Q: A lysine on one helix of the target, an isochorismatase-like domain-containing protein, meets both the backbone and an acidic side chain of my 64-residue minibinder.

The target is: MQQQALVVIDIQNDITKNYKAVIDNINTSIDWAVDKGIPVVYIRHENLSAGTRTFKTGTRGAELAPDLKIVSDHVFTKYKGNALTSEAFAAFIEQHGIDTFYITGADATACVKSTCYNLRKSDYTVSVLSDCITSYDLKKIDDMIAYYEGKGCTIIQSEDLSA

The starting binder is: SNLTDYEQDELQMIMMNDYIDIFTKSKDPGAREFARKKILELLKINPQVEFVLVEDELEAVLSQ

This is the structural model for those sequences.
């Protein structure tokens, strides 16, 4: 039996404003997960370096975006691109035996890229919801989709969840 | 110009991605070395751009 999770990566106030084009699709996928009894996980990035001014601990910039549906208390903070470096997320995966991931969020060229790479390196099953992924640089999205496929991720859209 | 913190991070992420594309895809050793040095410079300026790099890319950048 697959143990699935829907993962929402870095949809926070300091993320690219381009997230607004995909937020409705992300919220639709969250509704699907709730209907299926699939846990929804939120990954929060925080920048710890003194040289950065975004995603700072204790600031509004690091808070989850207000138009994001929050349906669980599975909110895990990370400090690197790879979400698996969050000890709490890694523990959640182990505790619940999660082996199948549906990936949404941003940035397609950074935290989504690194998380997908590392999930596939560990042989997890990964589906990327292409209409739920965005980037600072929208011209990079097609190349990143090809990248995820090349690492063994399956590319779907939020409407495919209902099939 | 007066870029917001958000806009500065976006610019650095765009630059980082462009240099990674050159480093990983270019057949010209000079272009690859130029890109590698720029990646290292960006990491010094803003260490958080490291999350653009996956592990095998970071190893390749550092192994020079």
């Amino acid at each position: 039996m697959q143990q699935q999770a829907l993962v929402v990566i870095d949809i926070q106030n300091d993320i690219t404003k381009n997230y607004k084009a995909v937020i409705d699709n992300i919220n639709t996928s969250i509704d699907w997960a709730v209907d299926k009894g699939i846990p929804v996980v939120y990954i929060r990035h925080e920048n710890l370096s003194a040289g950065t001014r975004t995603f700072k601990t204790g600031t509004r910039g690091a808070e989850l975006a207000p138009d994001l549906k929050i349906v669980s208390d599975h909110v895990f903070t990370k400090y690197k691109g790879n979400a698996l470096t969050s000890e709490a997320f890694a523990a959640f995966i182990e505790q619940h035996g999660i082996d199948t991931f549906y990936i949404t969020g941003a940035d397609a060229t950074a935290c989504v890229k690194s998380t997908c790479y590392n999930l596939r390196k560990s042989d997890y099953t990964v589906s990327v919801l292409s209409d739920c992924i965005t980037s600072y640089d929208l011209k990079k999205i097609d190349d990143m989709i090809a990248y995820y496929e090349g690492k063994g991720c399956t590319i779907i859209q939020s409407e495919d969840l209902s099939a | 110009s007066n870029l917001t913190d958000y806009e500065q991070d976006e610019l650095q992420m765009i630059m980082m991605n462009d240099y990674i594309d050159i480093f990983t895809k270019s057949k010209d050793p000079g272009a690859r070395e130029f890109a590698r040095k720029k990646i290292l410079e960006l990491l010094k300026i803003n260490p958080q751009v490291e999350f653009v790099l996956v592990e095998d890319e970071l190893e390749a950048v550092l192994s020079q």

How do they fit together?

A: That lysine, target K113, hydrogen-bonds to the backbone of binder V52 and forms a salt bridge with binder E57. The binder's first helix runs past target R53, Y136 and K140. All structures and outcomes here are unverified predictions from a model, not measurements.

Q: I can only afford mutants that improve binding. Does I20V qualify?

A: It qualifies; predicted binding rises sharply. Either side chain, in the first helix, only grazes target K113. Binder K25 gains a salt bridge with target D143, while binder Y6 loses a hydrogen bond, so the contacts leave the size of the gain unexplained. I20V carries forward.

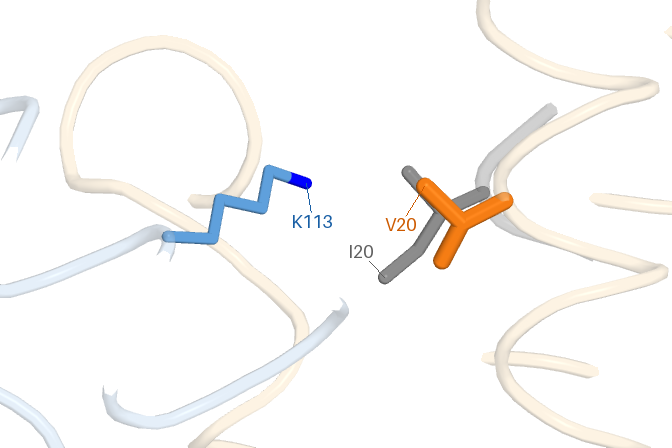
I20V near target K113, with the old side chain gray, the new one orange and target residues blue. Dashes in these pictures mark polar contacts in a single prediction; some don't hold up in repeat predictions, and the text doesn't count them.

Q: Is binding lower or higher after D9S?

A: Lower, in the prediction. Binder D9 hydrogen-bonds to target T54, whereas serine, perhaps too short, finds no lasting partner.

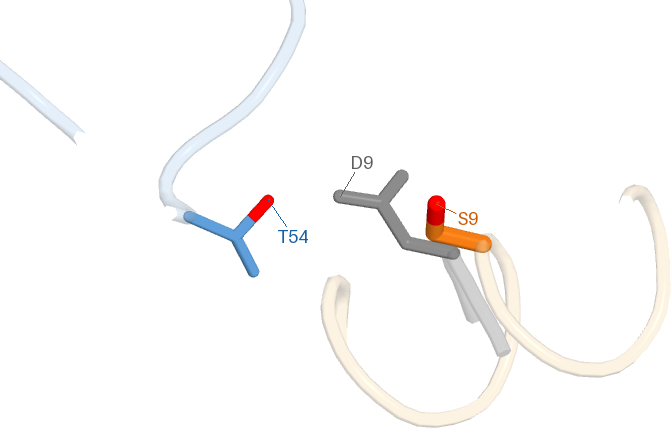
D9S with target T54.

Q: Does V52L reduce affinity?

A: Yes, modelled affinity decreases. Leucine keeps the third helix's backbone bond to target K113 and adds packing against target T109 and A110. The extra bulk may fit poorly there.

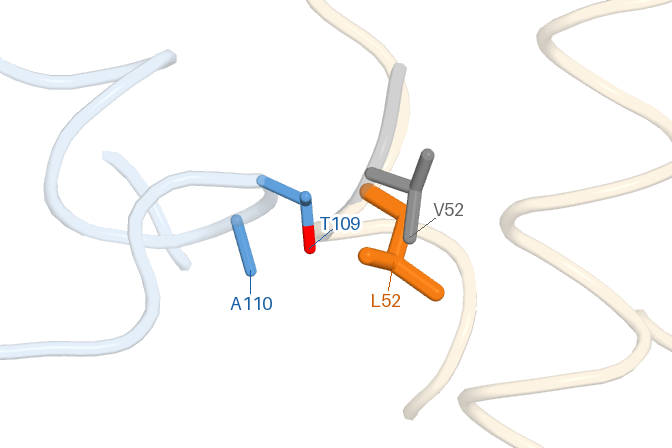
V52L with target T109 and A110.

Q: Would swapping the best design so far for E55D improve our hit?

A: No, it is a large predicted setback. Binder E55, in the fourth helix, only brushes target Y117 and N118, yet the shorter aspartate leaves the binder without a reliable placement. Those light contacts don't explain why.

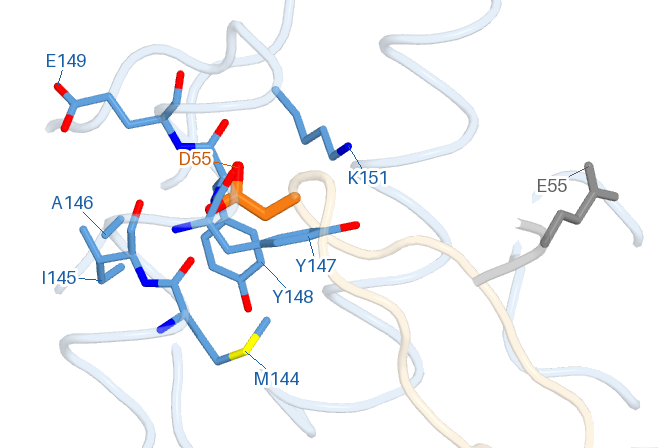
E55D overlaid on the earlier design's pose, with target M144, Y147 and Y148.

Q: Does I14W earn a place in my budget?

A: It doesn't; computed binding goes down. Isoleucine skims target Y136 and D137. Tryptophan rests against that tyrosine, but binder K25 loses its bridge to target D143, suggesting that the big ring shifts the first helix.

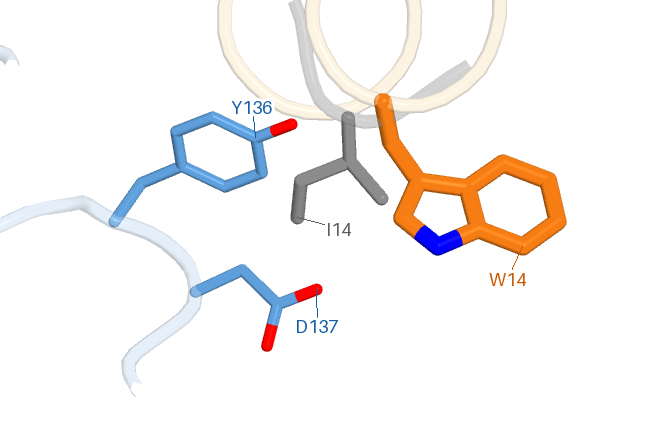
I14W with target Y136 and D137.

Q: Is binding lower or higher with M13K and D56L together?

A: Much lower, as modelled. Lysine lies against target Y136 as methionine does, while leucine largely gives up aspartate's contact with target Y117. Binder D9 also loses its bond to target T54. Neither change can be blamed alone.

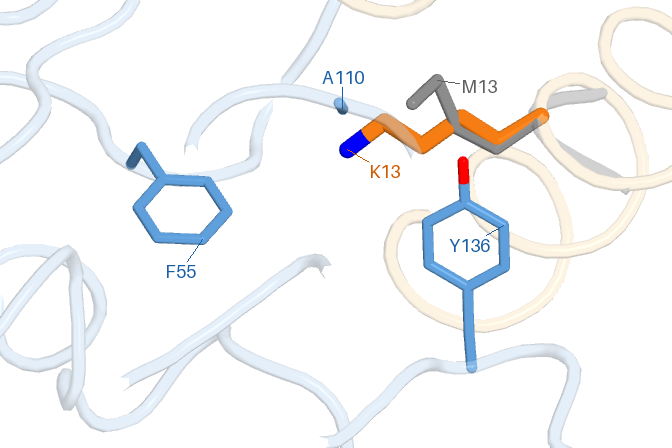
M13K with target F55, A110 and Y136.

Q: Does D21L weaken affinity?

A: Yes, predicted affinity falls steeply. Binder D21, in the first helix, pairs with target K140, though it also sits near the like-charged target D143. Leucine cannot form that salt bridge, which may be why no dependable binding arrangement emerges.

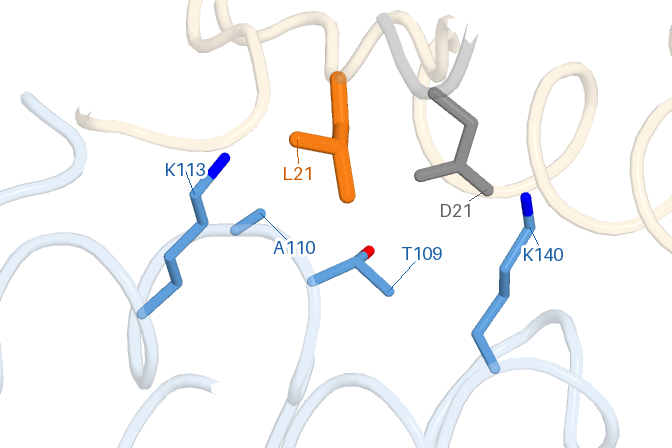
D21L overlaid on the earlier design's pose, with target T109, K113 and K140.

Q: Would switching to V54W be an improvement?

A: No, a major setback is predicted. This loop valine nestles against target K113 and Y117. With tryptophan the binder's placement is uncertain, plausibly for lack of room.

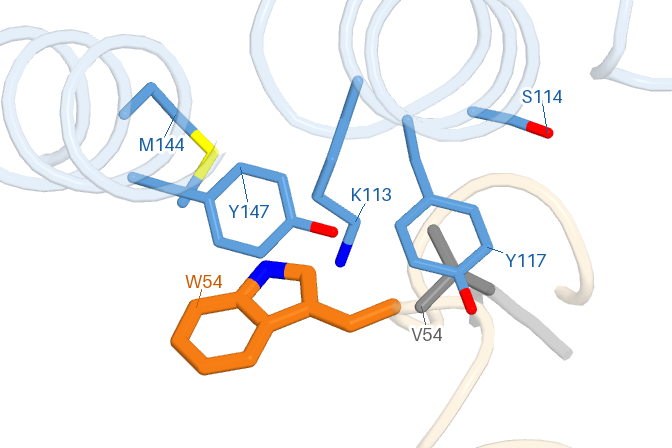
V54W with target K113, S114 and Y117.

Q: Is E57M worth paying for?

A: It isn't; expected binding drops sharply. Methionine only grazes target K113, where glutamate makes a salt bridge, and binder D56 slips off target Y117. The charge probably anchors the fourth helix.

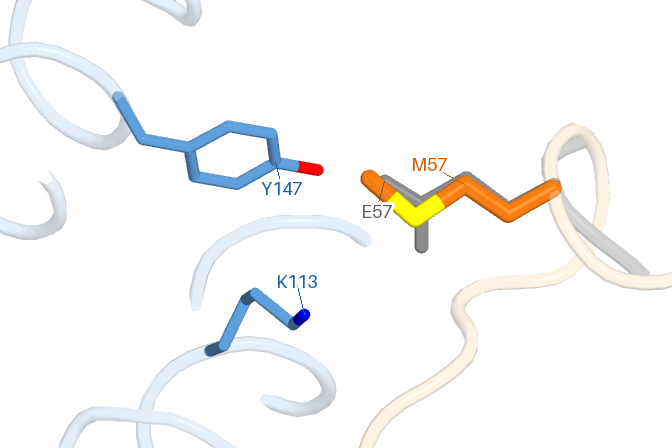
E57M with target K113 and Y147.

Q: Is binding lower or higher after Y6K plus Q48A?

A: Neither; the prediction is essentially the same. Binder position 6 trades packing against target T16 for contact with target D14 and a hydrogen bond to the backbone of target I15. Alanine gives up glutamine's bond to target N47. Gains and losses may cancel, and neither change is kept.

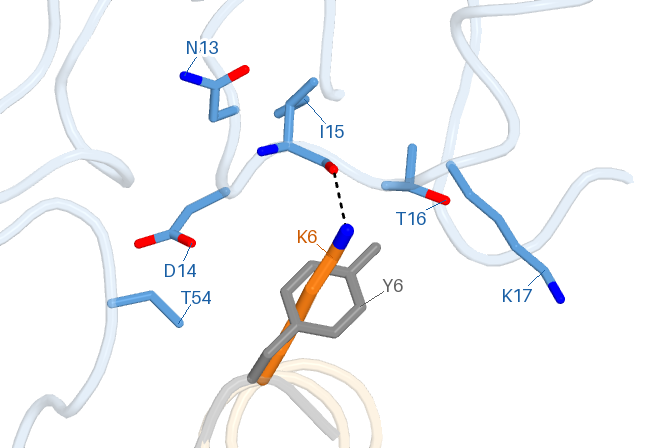
Y6K with target D14, I15 and T16.

Q: Do D5F and E57D together reduce affinity?

A: Yes, computed affinity decreases greatly. Phenylalanine still leans on target R53 but cannot keep the salt bridge, and the shorter acid at 57 loses target K113. Either loss could be responsible.

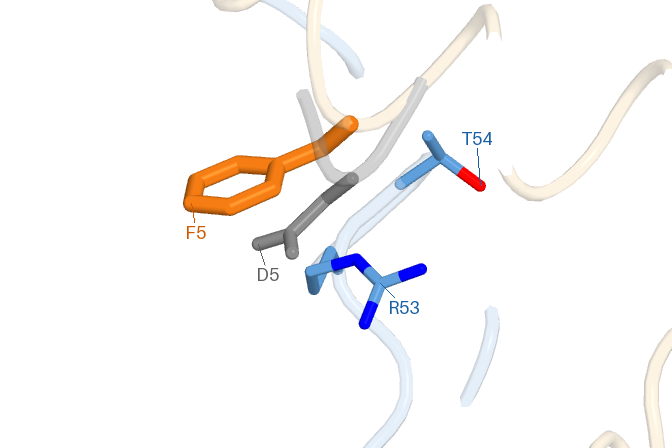
D5F with target R53 and T54.

Q: Would P47T improve on the best design so far?

A: No, it is a predicted step back. Threonine hydrogen-bonds to target S49, which proline simply rests against. Proline's rigidity may help shape the third helix.

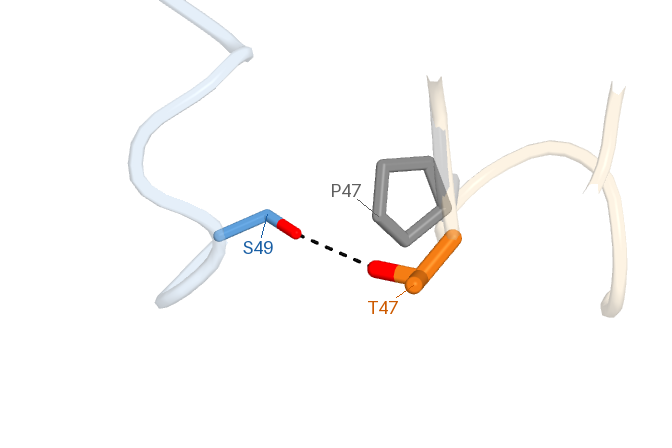
P47T with target S49.

Q: Does E55I make the cut?

A: It doesn't; modelled binding declines. Glancing contacts with target Y117 and N118 become equally light ones with target Y117 and K121. Binder D56 loses its packing against that tyrosine, which may contribute.

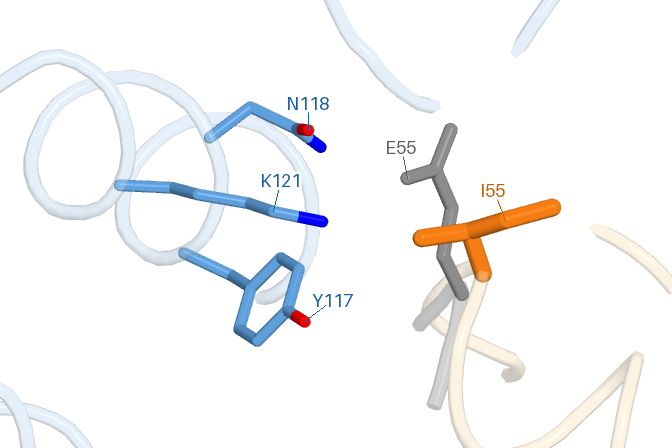
E55I with target Y117, N118 and K121.

Q: Which way does binding move with D9K and I14Y?

A: Far lower, by prediction. Lysine trades the hydrogen bond to target T54 for contact with target T52, tyrosine settles against target Y136, and binder P47 leaves target S49. A positive charge near target R53 may be unwelcome, but the two effects aren't separated.

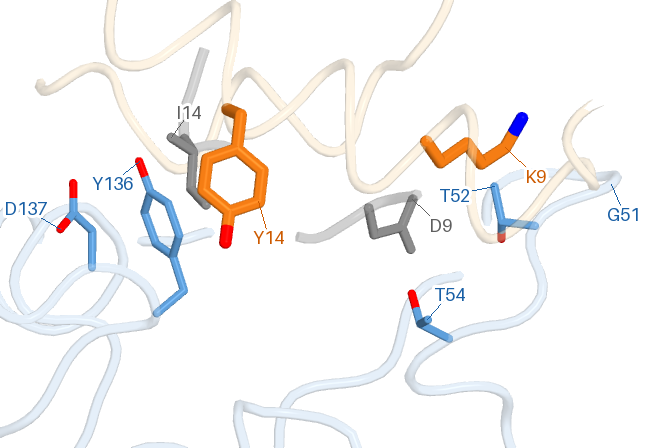
D9K and I14Y with target T52, T54, Y136 and D137.

Q: Does N17G cost affinity?

A: No, predicted affinity increases. Glycine gives up asparagine's packing and hydrogen bond with target T109 and just brushes target K140. Binder D21 loses its salt bridge, while binder D9 gains a bond to the backbone of target T54. Removing the side chain may let the first helix settle differently. N17G joins I20V in the best design so far.

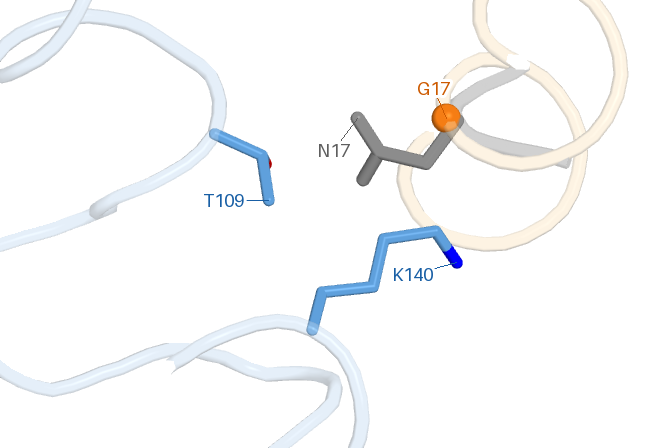
N17G with target T109 and K140.

Q: Would adding Q48D improve that design?

A: No, the model predicts a setback. Glutamine, in the third helix, lightly touches target H45 and N47, while aspartate packs and hydrogen-bonds with target T52. These contacts don't account for the decline.

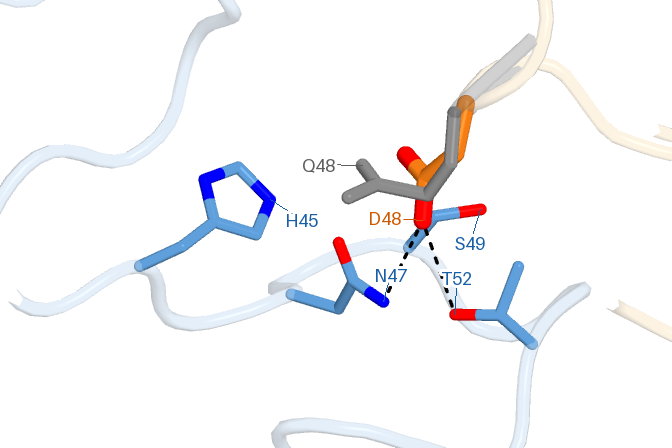
Q48D with target H45, N47, S49 and T52.

Q: Does E55H qualify for the budget?

A: It doesn't; predicted binding falls a long way. Binder E55 now lies against target Y117 and hydrogen-bonds to target N118, and histidine holds neither contact. Since aspartate and isoleucine also fare worse, both length and charge may matter.

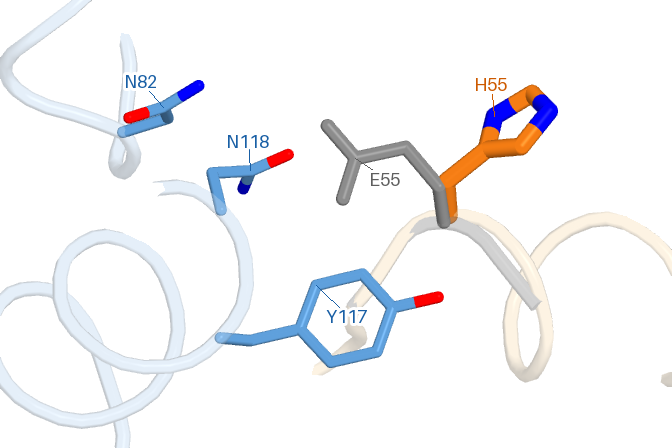
E55H with target N82, Y117 and N118.

Q: Is binding lower or higher with D9H and Q48D together?

A: Higher, as computed. Histidine gives up aspartate's salt bridge to target R53 and hydrogen bonds to target T54, but packs against both target T54 and Y136. Binder D48 replaces glutamine's light contacts with hydrogen bonds to target N47, S49 and T52, and binder M13 reaches target D107. Because Q48D alone is a setback, histidine makes the difference here, though its effect without Q48D is unknown. Both carry forward.

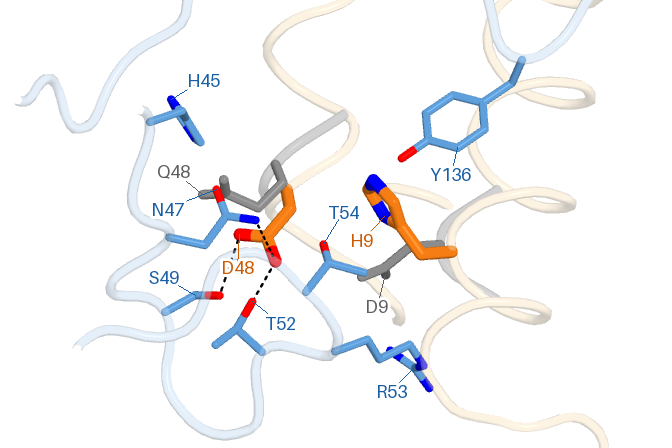
D9H and Q48D with target N47, S49, T52, R53, T54 and Y136.

Q: Does V52M reduce affinity?

A: Yes, expected affinity decreases. Like leucine, methionine keeps the backbone bond to target K113 and adds contact with target T109 and A110. Binder D21 regains its salt bridge, but binder I14 comes off target Y136. Again, a larger side chain seems to fit less well.

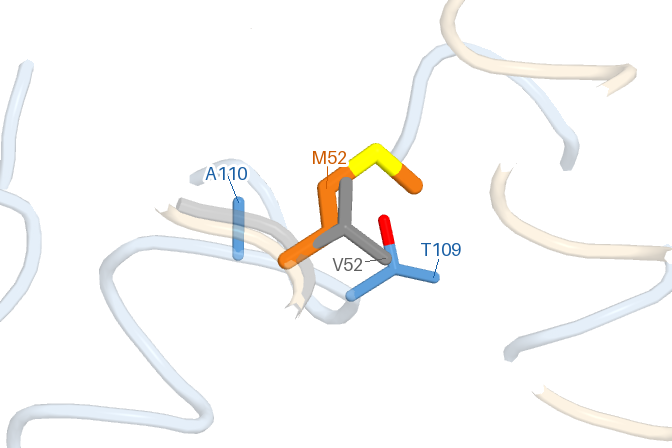
V52M with target T109 and A110.

Q: Which design is best overall?

A: The one carrying D9H, N17G, I20V and Q48D, which is confidently placed and predicted to bind far better than the start: SNLTDYEQHELQMIMMGDYVDIFTKSKDPGAREFARKKILELLKINPDVEFVLVEDELEAVLSQ

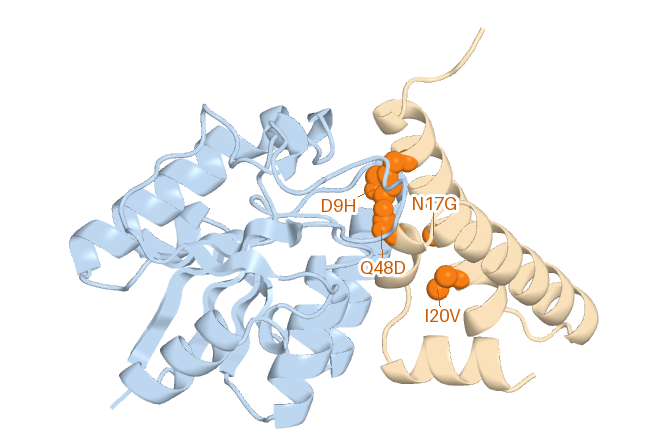
The whole final complex, with the target pale blue, the binder pale orange and side chains that differ from the start as orange spheres.

Q: What does this target want from a binder?

A: Around target K113, the predictions favor a glutamate at binder position 57 for the salt bridge, compact valines at 52 and 54, and a glutamate at 55 reaching target N118. In the binder's first helix they favor small residues, glycine at 17 and valine at 20, with isoleucine at 14 and aspartate at 21. Histidine at 9, against target T54 and Y136, is favored together with aspartate at 48, which bonds to the target's polar loop beside binder P47.

They disfavor extra bulk at binder positions 14, 52 and 54, and hydrophobic replacements for the acids at 21, 55 and 57. An added contact alone is no reason to expect tighter binding.